Covering a mixed helical surface on an ANTAR domain with a nanobody

The target is the ANTAR domain-containing protein from Thiomonas, and the binder is a nanobody of 113 residues. The site is chemically mixed. A broad tryptophan and a small hydrophobic loop favor greasy contacts, but charged and amide side chains surround them and need polar partners. A binder has to serve both at once. All structures and binding effects described here come from computer models; none has been tested at the bench.

Target sequence: MISRLEAAQRVIAMARLGRKPTRDAARQTLDMIDLAENQLKRHSGSGVFDLSAARAAAAVLALDHLPNEATCIGAVRVLGWTISQLRENDPA

Starting nanobody: QVQLQESGGGLVQPGGSLRLSCAASGTILSKYSSGWYRQAPGKERELVASILKSGKTFYAESVEGRFTISRDNVKNTLYLQMNSLKPEDTAMYYCRDNKYGSWGQGTQVTVSS

This is the structural model for those sequences.
């Protein structure tokens, strides 16, 4: 899970810099975020993790557009925080 | 076993302030991340603020600049200072220990004119 979130974060970070991913990479990024959120809901319950800002950025990329800078910053921030929480509490 | 007890909720007018407390036993808050969550009627529980063992904090965008999470390691207590309260902040507020996944019983915050 963590490695998929890191990959998604890298794609969105590059999008912030104006580097549009390939259409396949954009769709894969959205799929990785959706999969991660579903897995987090099953493991920790609803409302513990919130990837909606990351999903919003990835959805724009999947439509072959670049999200604005604020959207990218918010997405990268929430992904980074989620990764940090997962690393701190696993493999405890 | 982990026990978390929230307190400090209440009824306040818009623009008011409250300070929530979560007294913990059976876990050491300074060793793990923990956080505050809230659930309004008919909505999913959502993250409000969290704090890592390092002391680094994260806030939901809707509360950034208005709420402050903090931890007293001597008292083993988690706090949420809530300023500039709005009606949309009305919810049951829960603390969570992220090591064991334990929840408190919740404390109600109601913001109404």
């Amino acid at each position: 899970m963590i490695s998929r979130l890191e990959a998604a974060q890298r794609v969105i970070a590059m999008a912030r810099l104006g580097r549009k991913p390939t259409r396949d990479a954009a769709r894969q990024t959205l799929d990785m975020i959706d999969l991660a959120e579903n897995q987090l809901k099953r493991h920790s319950g609803s409302g513990v993790f919130d990837l909606s800002a990351a999903r919003a950025a990835a959805a724009v990329l999947a439509l072959d557009h670049l999200p604005n800078e604020a959207t990218c910053i918010g997405a990268v921030r929430v992904l980074g925080w989620t990764i940090s929480q997962l690393r701190e509490n696993d493999p405890a | 076993q982990v026990q978390l007890q929230e307190s400090g909720g209440g009824l306040v007018q818009p623009g008011g302030s409250l300070r929530l407390s979560c007294a913990a036993s059976g876990t050491i808050l300074s060793k793990y991340s923990s956080g505050w969550y809230r659930q309004a009627p008919g909505k999913e529980r959502e993250l409000v603020a969290s704090i890592l063992k390092s002391g680094k904090t994260f806030y939901a965008e809707s509360v950034e600049g208005r709420f402050t999470i903090s931890r007293d390691n001597v008292k083993n207590t988690l706090y949420l200072q809530m300023n500039s309260l709005k009606p949309e902040d009305t919810a049951m507020y829960y603390c969570r220990d992220n090591k064991y996944g334990s929840w408190g019983q919740g404390t109600q915050v109601t913001v109404s004119s």

Both chains are numbered sequentially as shown. On the target, Trp81 sits among the helical residues Arg77, Ser84, Gln85, Glu88 and Asn89, with Val48 and Phe49 in a nearby loop. In the starting nanobody, CDR2 supplies Ser50, Leu52, Lys53 and Phe58, which meet Trp81 and Glu88. Ser33 in CDR1 hydrogen-bonds to target Asn89, framework Glu64 forms a salt bridge with target Arg77, and Arg96 in CDR3 lies against target Val48. This nanobody is the first parent.

1. The first trial combines Ser33→Asn in CDR1 + Phe58→Tyr in CDR2. The pair is expected to hurt, so the parent stays. In the parent, Ser33 hydrogen-bonds to target Asn89 and Phe58 covers target Trp81. The model finds no dependable placement for either new side chain, so the contacts cannot say which mutation is responsible.

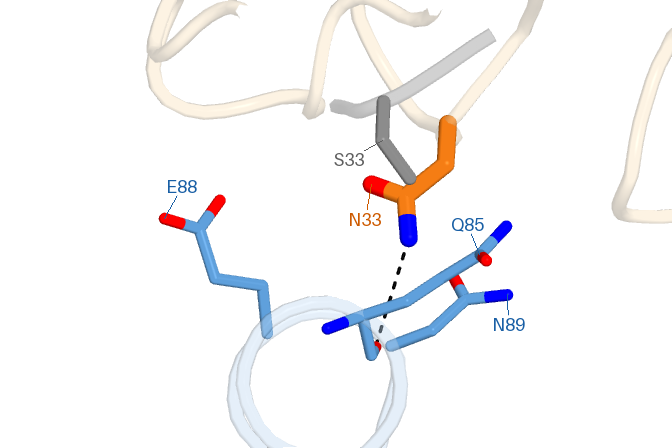
Ser33→Asn beside target Gln85, Glu88 and Asn89, with the old side chain in gray, the new one in orange and the target's residues in blue. The close-ups each come from a single predicted structure, whose polar contacts are dashed; the description keeps to bonds found in a majority of the models.

2. Three CDR2 mutations come together: Leu52→Ala + Lys56→Ala + Phe58→Val. This variant scores far below the parent, which is kept. Leu52 had rested on target Glu88 and Phe58 on target Trp81, while Lys56 had no steady partner. The new positions are not modelled reliably, but a likely reason is lost size, since alanine and valine cover less surface.

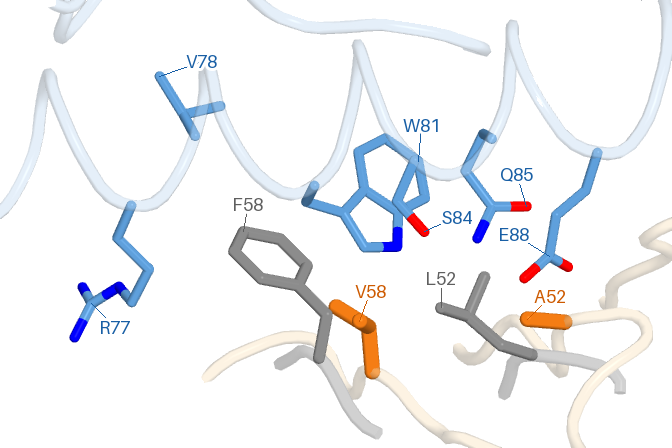
Phe58→Val and Leu52→Ala near target residues including Arg77, Trp81, Ser84 and Glu88.

3. Next are Leu52→Thr + Phe58→Tyr in CDR2 and Lys99→Trp in CDR3. Together they score below the parent, which carries on unchanged. The parent's Leu52 touches target Glu88, its Phe58 covers target Trp81, and its Lys99 only grazes target Ala92. With no trustworthy pose for the variant, the contacts leave the loss unexplained.

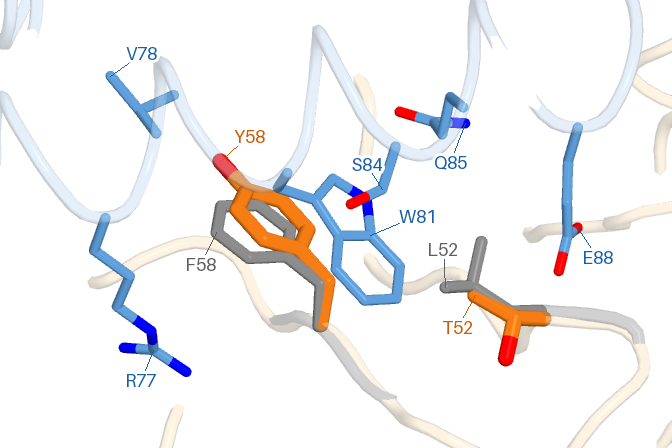
Phe58→Tyr and Leu52→Thr, with the variant laid onto the earlier design's pose, near target residues including Trp81, Gln85 and Glu88.

4. This trial joins Ser50→Asn + Lys56→Arg in CDR2 with Asn98→Tyr in CDR3. The result is level with the parent, so nothing is carried forward. Asn50 keeps its hydrogen bond to target Trp81 and adds one to Gln85, while Tyr98 now contacts target Phe49 and Asn89. Arg56 makes only a glancing contact with target Ser84. The contacts do not explain why these apparent gains bring no predicted benefit.

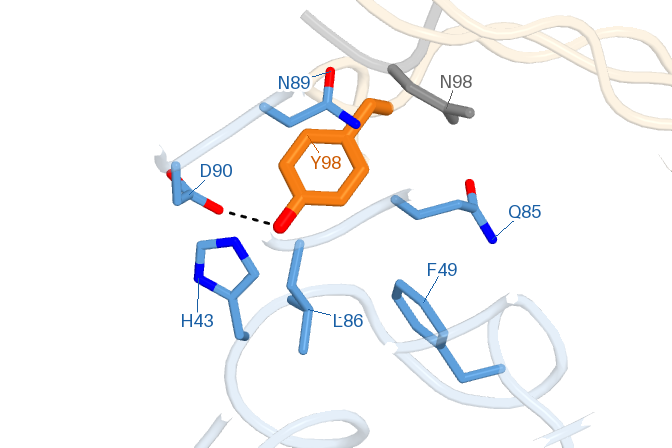
Asn98→Tyr near target residues including Phe49, Gln85 and Asn89.

5. Leu52→Phe in CDR2 is paired with Lys99→Gln in CDR3. The pair scores above the parent and becomes the new parent. Where Leu52 touched target Glu88, Phe52 lies over target Trp81, Ser84 and Gln85. Gln99 has no steady contact, and the hydrogen bond from Ser33 to target Asn89 disappears. The larger aromatic surface against Trp81 probably outweighs that loss, though the two mutations are not separated.

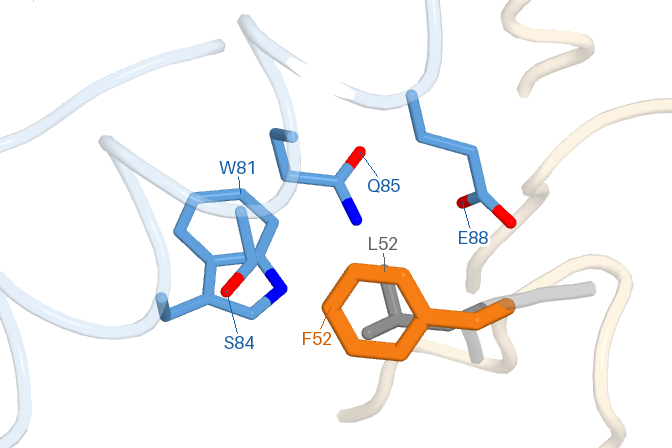
Leu52→Phe against target Trp81, Ser84, Gln85 and Glu88.

6. Lys31→Arg in CDR1 joins Arg96→Phe + Asn98→Phe in CDR3. The trio is expected to help, and it replaces the parent. Residue 31 has no steady contact before or after. Phe96 stays against target Val48, as Arg96 did, while Phe98 exchanges a hydrogen bond to target Gln85 for contact with both Trp81 and Gln85. Two hydrophobic rings plausibly suit this greasy patch better than a charge and an amide.

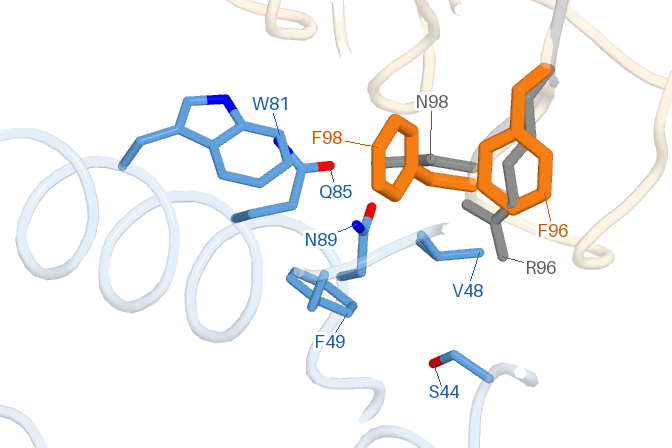
Asn98→Phe and Arg96→Phe near target residues including Val48, Phe49, Trp81 and Gln85.

7. Ser33→Pro in CDR1 is tried with Phe58→Tyr in CDR2. The combination scores far below the parent, which remains. Tyr58 still lies against target Arg77 and Trp81, just as Phe58 does. Pro33 touches target Gln85 and Glu88 but gives up the serine's hydrogen bond to Gln85. Proline's side chain cannot form such a bond, which may account for part of the loss.

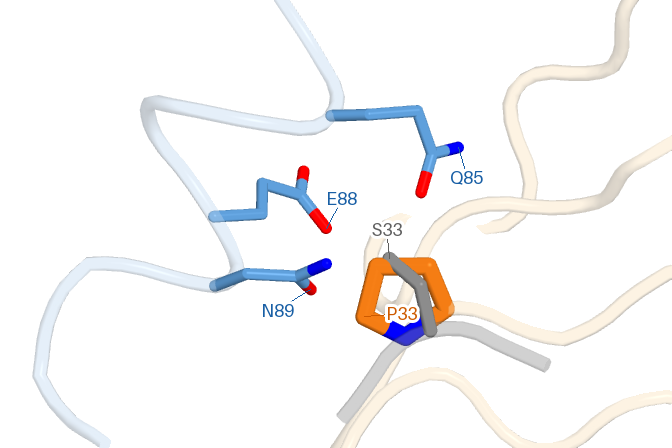
Ser33→Pro beside target Gln85, Glu88 and Asn89.

8. Three phenylalanines become tyrosines: Phe52→Tyr in CDR2 + Phe96→Tyr + Phe98→Tyr in CDR3. Together they are expected to hurt, and the parent holds. Tyr52 loses target Gln85, Tyr96 keeps Val48, and Tyr98 leaves Gln85 but reaches Val48, Phe49 and Asn89. Ser50 also loses its hydrogen bond to target Trp81. One plausible cost is placing added polar hydroxyls in a largely hydrophobic contact.

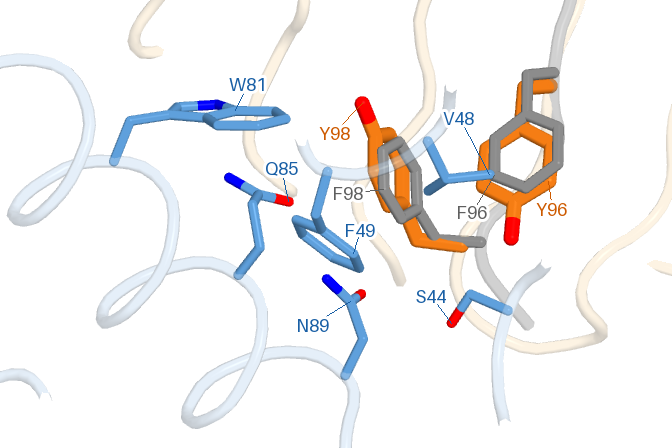
Phe98→Tyr and Phe96→Tyr near target residues including Val48, Phe49, Trp81 and Asn89.

9. Phe52→Leu + Phe58→Tyr in CDR2 are combined with Phe96→Arg in CDR3. The variant scores far below the parent, which is retained. Leu52 and Arg96 restore the starting residues. In the parent, the three phenylalanines cover target Trp81, Arg77 and Val48, among others. The variant's pose is too uncertain to compare, but losing two aromatic rings at once is a reasonable suspect.

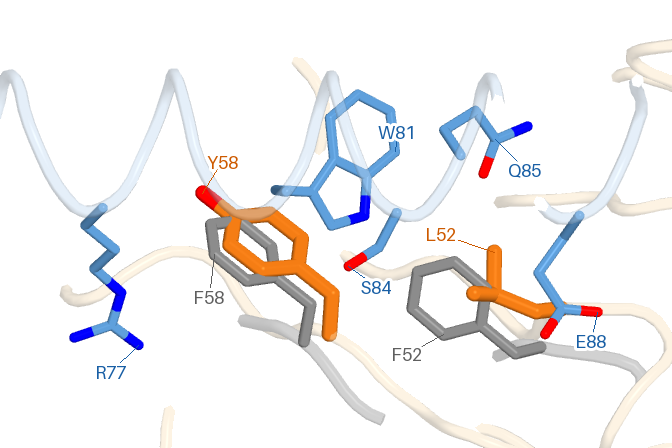
Phe52→Leu and Phe58→Tyr near target residues including Arg77, Trp81 and Glu88.

10. Phe58→Met in CDR2 accompanies Phe98→Tyr in CDR3. A large predicted loss follows, and the parent stands. Met58 still touches target Trp81 but no longer Arg77. Tyr98 keeps Trp81 and Gln85 and adds Val48 and Asn89, while Ser50 gains a hydrogen bond to Gln85. Since contacts elsewhere increase, the missing ring at position 58 may matter, but the trial does not isolate it.

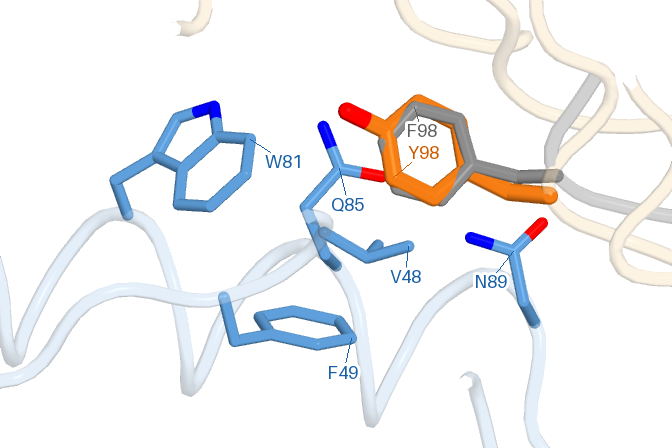
Phe98→Tyr near target Val48, Phe49, Trp81, Gln85 and Asn89.

11. Lys53→Ser in CDR2 is joined by Gln99→Arg + Gly101→Asn in CDR3. This set scores above the parent and takes its place. Ser53 keeps the backbone hydrogen bond to target Glu88 and adds one from its side chain. Arg99 contacts target Asn89, and Asn101 hydrogen-bonds to Ser44 and to the backbone of His43. The added polar contacts at the rim probably help, but credit cannot be divided among the three.

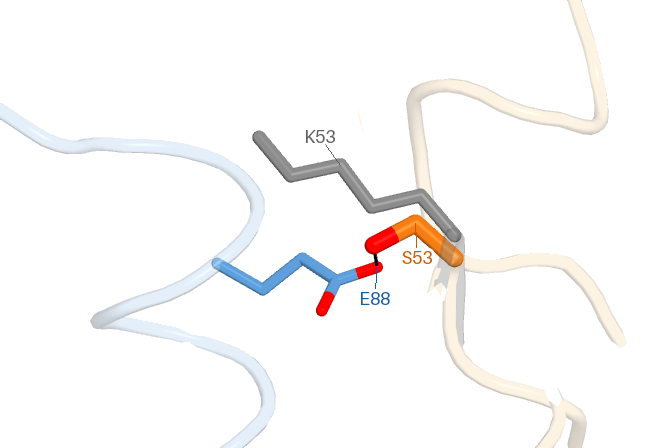
Lys53→Ser beside target Glu88.

12. Tyr32→Trp in CDR1 comes with Ser50→Asn + Tyr59→Met in CDR2. The trio scores below the parent, which is kept. All three positions hold their previous contacts: Trp32 brushes target Glu88 and Asn89, Asn50 hydrogen-bonds to Trp81 and Gln85, and Met59 keeps its backbone bond to Arg77. However, the salt bridge between Glu64 and target Arg77 is gone, and losing that charge pairing may explain the drop.

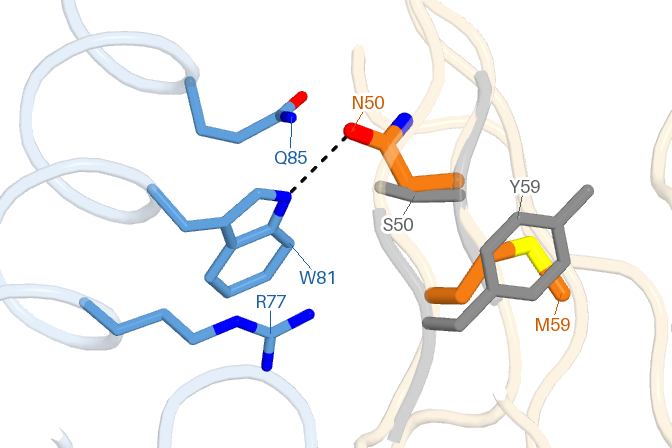
Ser50→Asn and Tyr59→Met near target Arg77, Trp81 and Gln85.

13. The mutations here are Phe52→Tyr + Tyr59→Leu in CDR2 and Phe96→Val in CDR3. They score far below the parent, so it continues. Tyr52 retains target Ser84 and Glu88 but loses Trp81 and Gln85. Leu59 keeps its backbone hydrogen bond to Arg77, whereas Val96 no longer holds target Val48. Valine is much smaller than phenylalanine, which probably contributes to that lost contact.

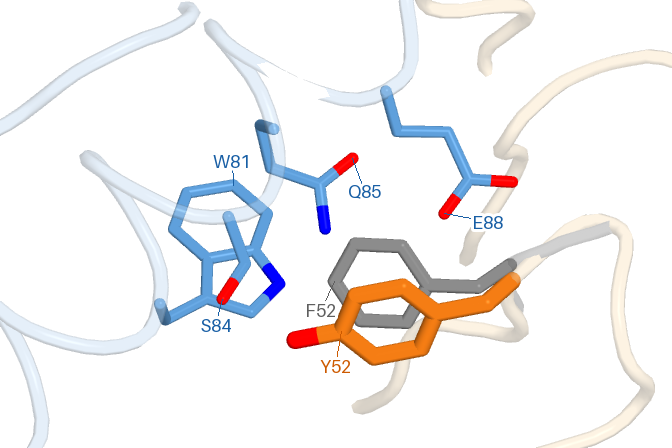
Phe52→Tyr against target Trp81, Ser84, Gln85 and Glu88.

14. Phe52→Leu + Ser53→Lys in CDR2 are tested with Phe98→Tyr in CDR3. The predicted loss is large, and the parent remains. Leu52 gives up target Ser84, Lys53 replaces its side-chain hydrogen bond to Glu88 with looser contact, and Tyr98 loses Trp81 and Asn89. Reduced aromatic cover over Trp81 is a likely factor, though all three changes may contribute.

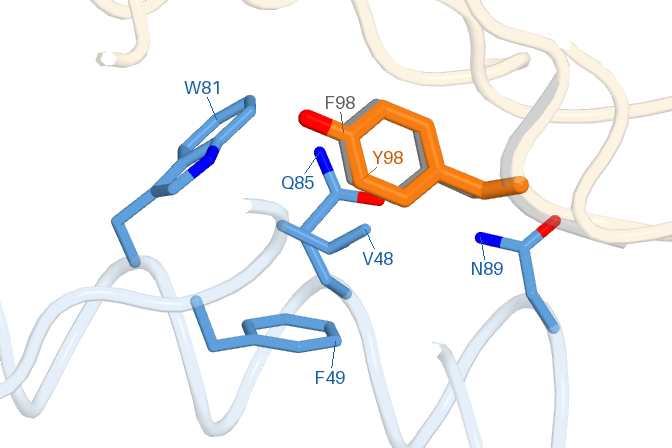
Phe98→Tyr near target Val48, Phe49, Trp81, Gln85 and Asn89.

15. CDR2 takes three mutations: Ser50→Ile + Phe52→Glu + Phe58→Val. The variant scores far below the parent, which is unchanged. The parent uses these positions to cover target Trp81, with Ser50 also hydrogen-bonding to Trp81 and Gln85. No reliable pose emerges for the variant. Glu52 would put a negative charge where Phe52 meets target Glu88, and like charges repel, which may be one cause.

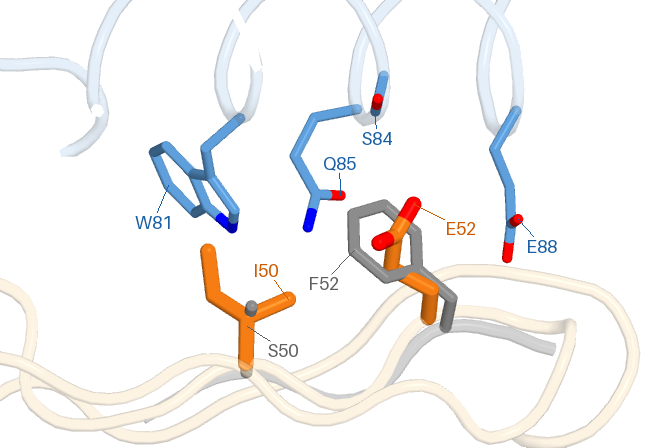
Phe52→Glu and Ser50→Ile, with the variant laid onto the earlier design's pose, near target Trp81, Ser84, Gln85 and Glu88.

16. Ser50→Ile + Phe58→Met, both in CDR2, form the next pair. It is expected to hurt badly, and the parent stays. Ile50 still touches target Trp81 but loses the hydrogen bonds to Trp81 and Gln85, which its hydrocarbon side chain cannot make. Met58 loses Arg77. Phe52 and Phe98 also come away from Trp81, so the damage extends beyond the mutated positions.

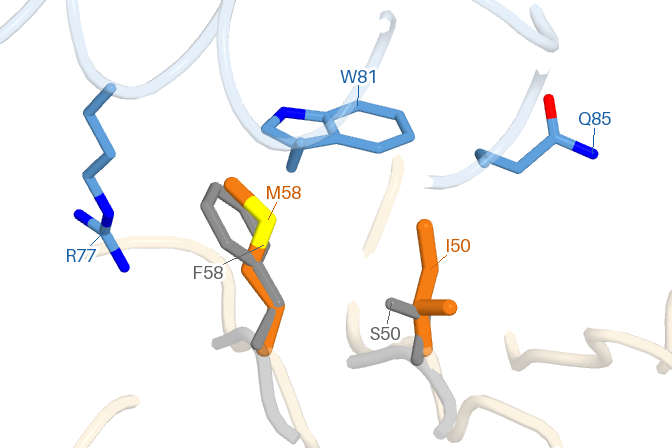
Ser50→Ile and Phe58→Met near target Arg77, Trp81 and Gln85.

17. Tyr32→Phe in CDR1, Phe58→Trp in CDR2 and Phe98→Met in CDR3 are combined. The trio scores far below the parent, which is kept. Trp58 holds target Arg77 and Trp81 and even adds a hydrogen bond to the backbone of Arg77, while Met98 loses Asn89. The whole pose shifts, and Ser33 and Ser50 lose hydrogen bonds to the target's helical residues. The larger indole may not fit without that movement, though Met98 could also be involved.

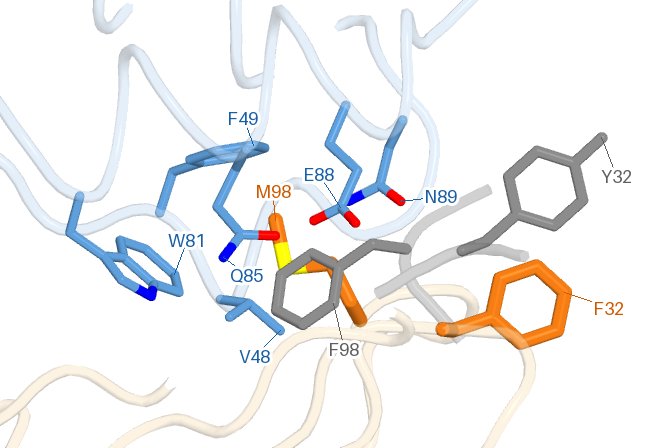
Phe98→Met and Tyr32→Phe near target residues including Val48, Trp81, Gln85 and Asn89.

The strongest design by prediction is therefore the parent set in trial 11, which scores far above the starting nanobody. It differs from the start by Lys31→Arg, Leu52→Phe, Lys53→Ser, Arg96→Phe, Asn98→Phe, Lys99→Arg and Gly101→Asn.

Final nanobody: QVQLQESGGGLVQPGGSLRLSCAASGTILSRYSSGWYRQAPGKERELVASIFSSGKTFYAESVEGRFTISRDNVKNTLYLQMNSLKPEDTAMYYCFDFRYNSWGQGTQVTVSS

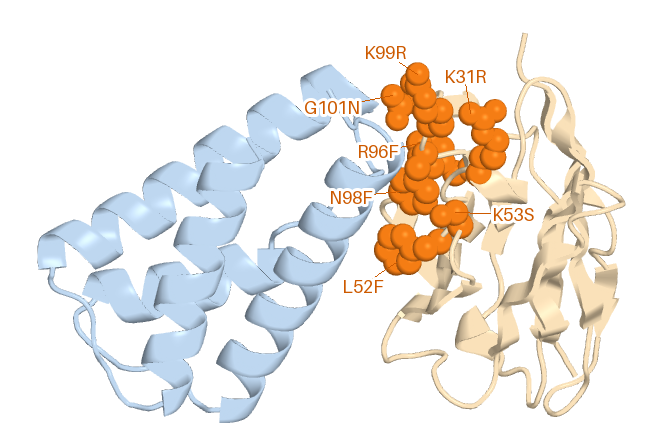
The whole final complex, with the target in pale blue, the binder in pale orange and the side chains that differ from the start as orange spheres.

What this target wants, according to the predictions, is an aromatic center with a polar rim. Binder positions 52, 58 and 98 favor phenylalanine around target Trp81, and position 96 favors it against Val48. In the later parents, every replacement tried at these four positions belongs to a losing combination. That includes tyrosine, so a ring alone does not seem to be enough, but no trial tests one of these positions by itself.

Around that center, small polar side chains do well. Ser33 and Ser50 hydrogen-bond to the helical residues. Asparagine at position 50 keeps those bonds without a predicted gain, while isoleucine loses them where a pose is available. Ser53, Arg99 and Asn101 arrive together in a winning set and reach Glu88, Asn89, and His43 with Ser44, respectively; their separate worth is unknown. Glu64 is worth preserving for its salt bridge with Arg77.

The predictions advise against shrinking the aromatic positions, placing an acid near Glu88, or putting proline at position 33. Because mutations came in groups, these are cautions rather than settled rules, and single mutations would be the clearest next test.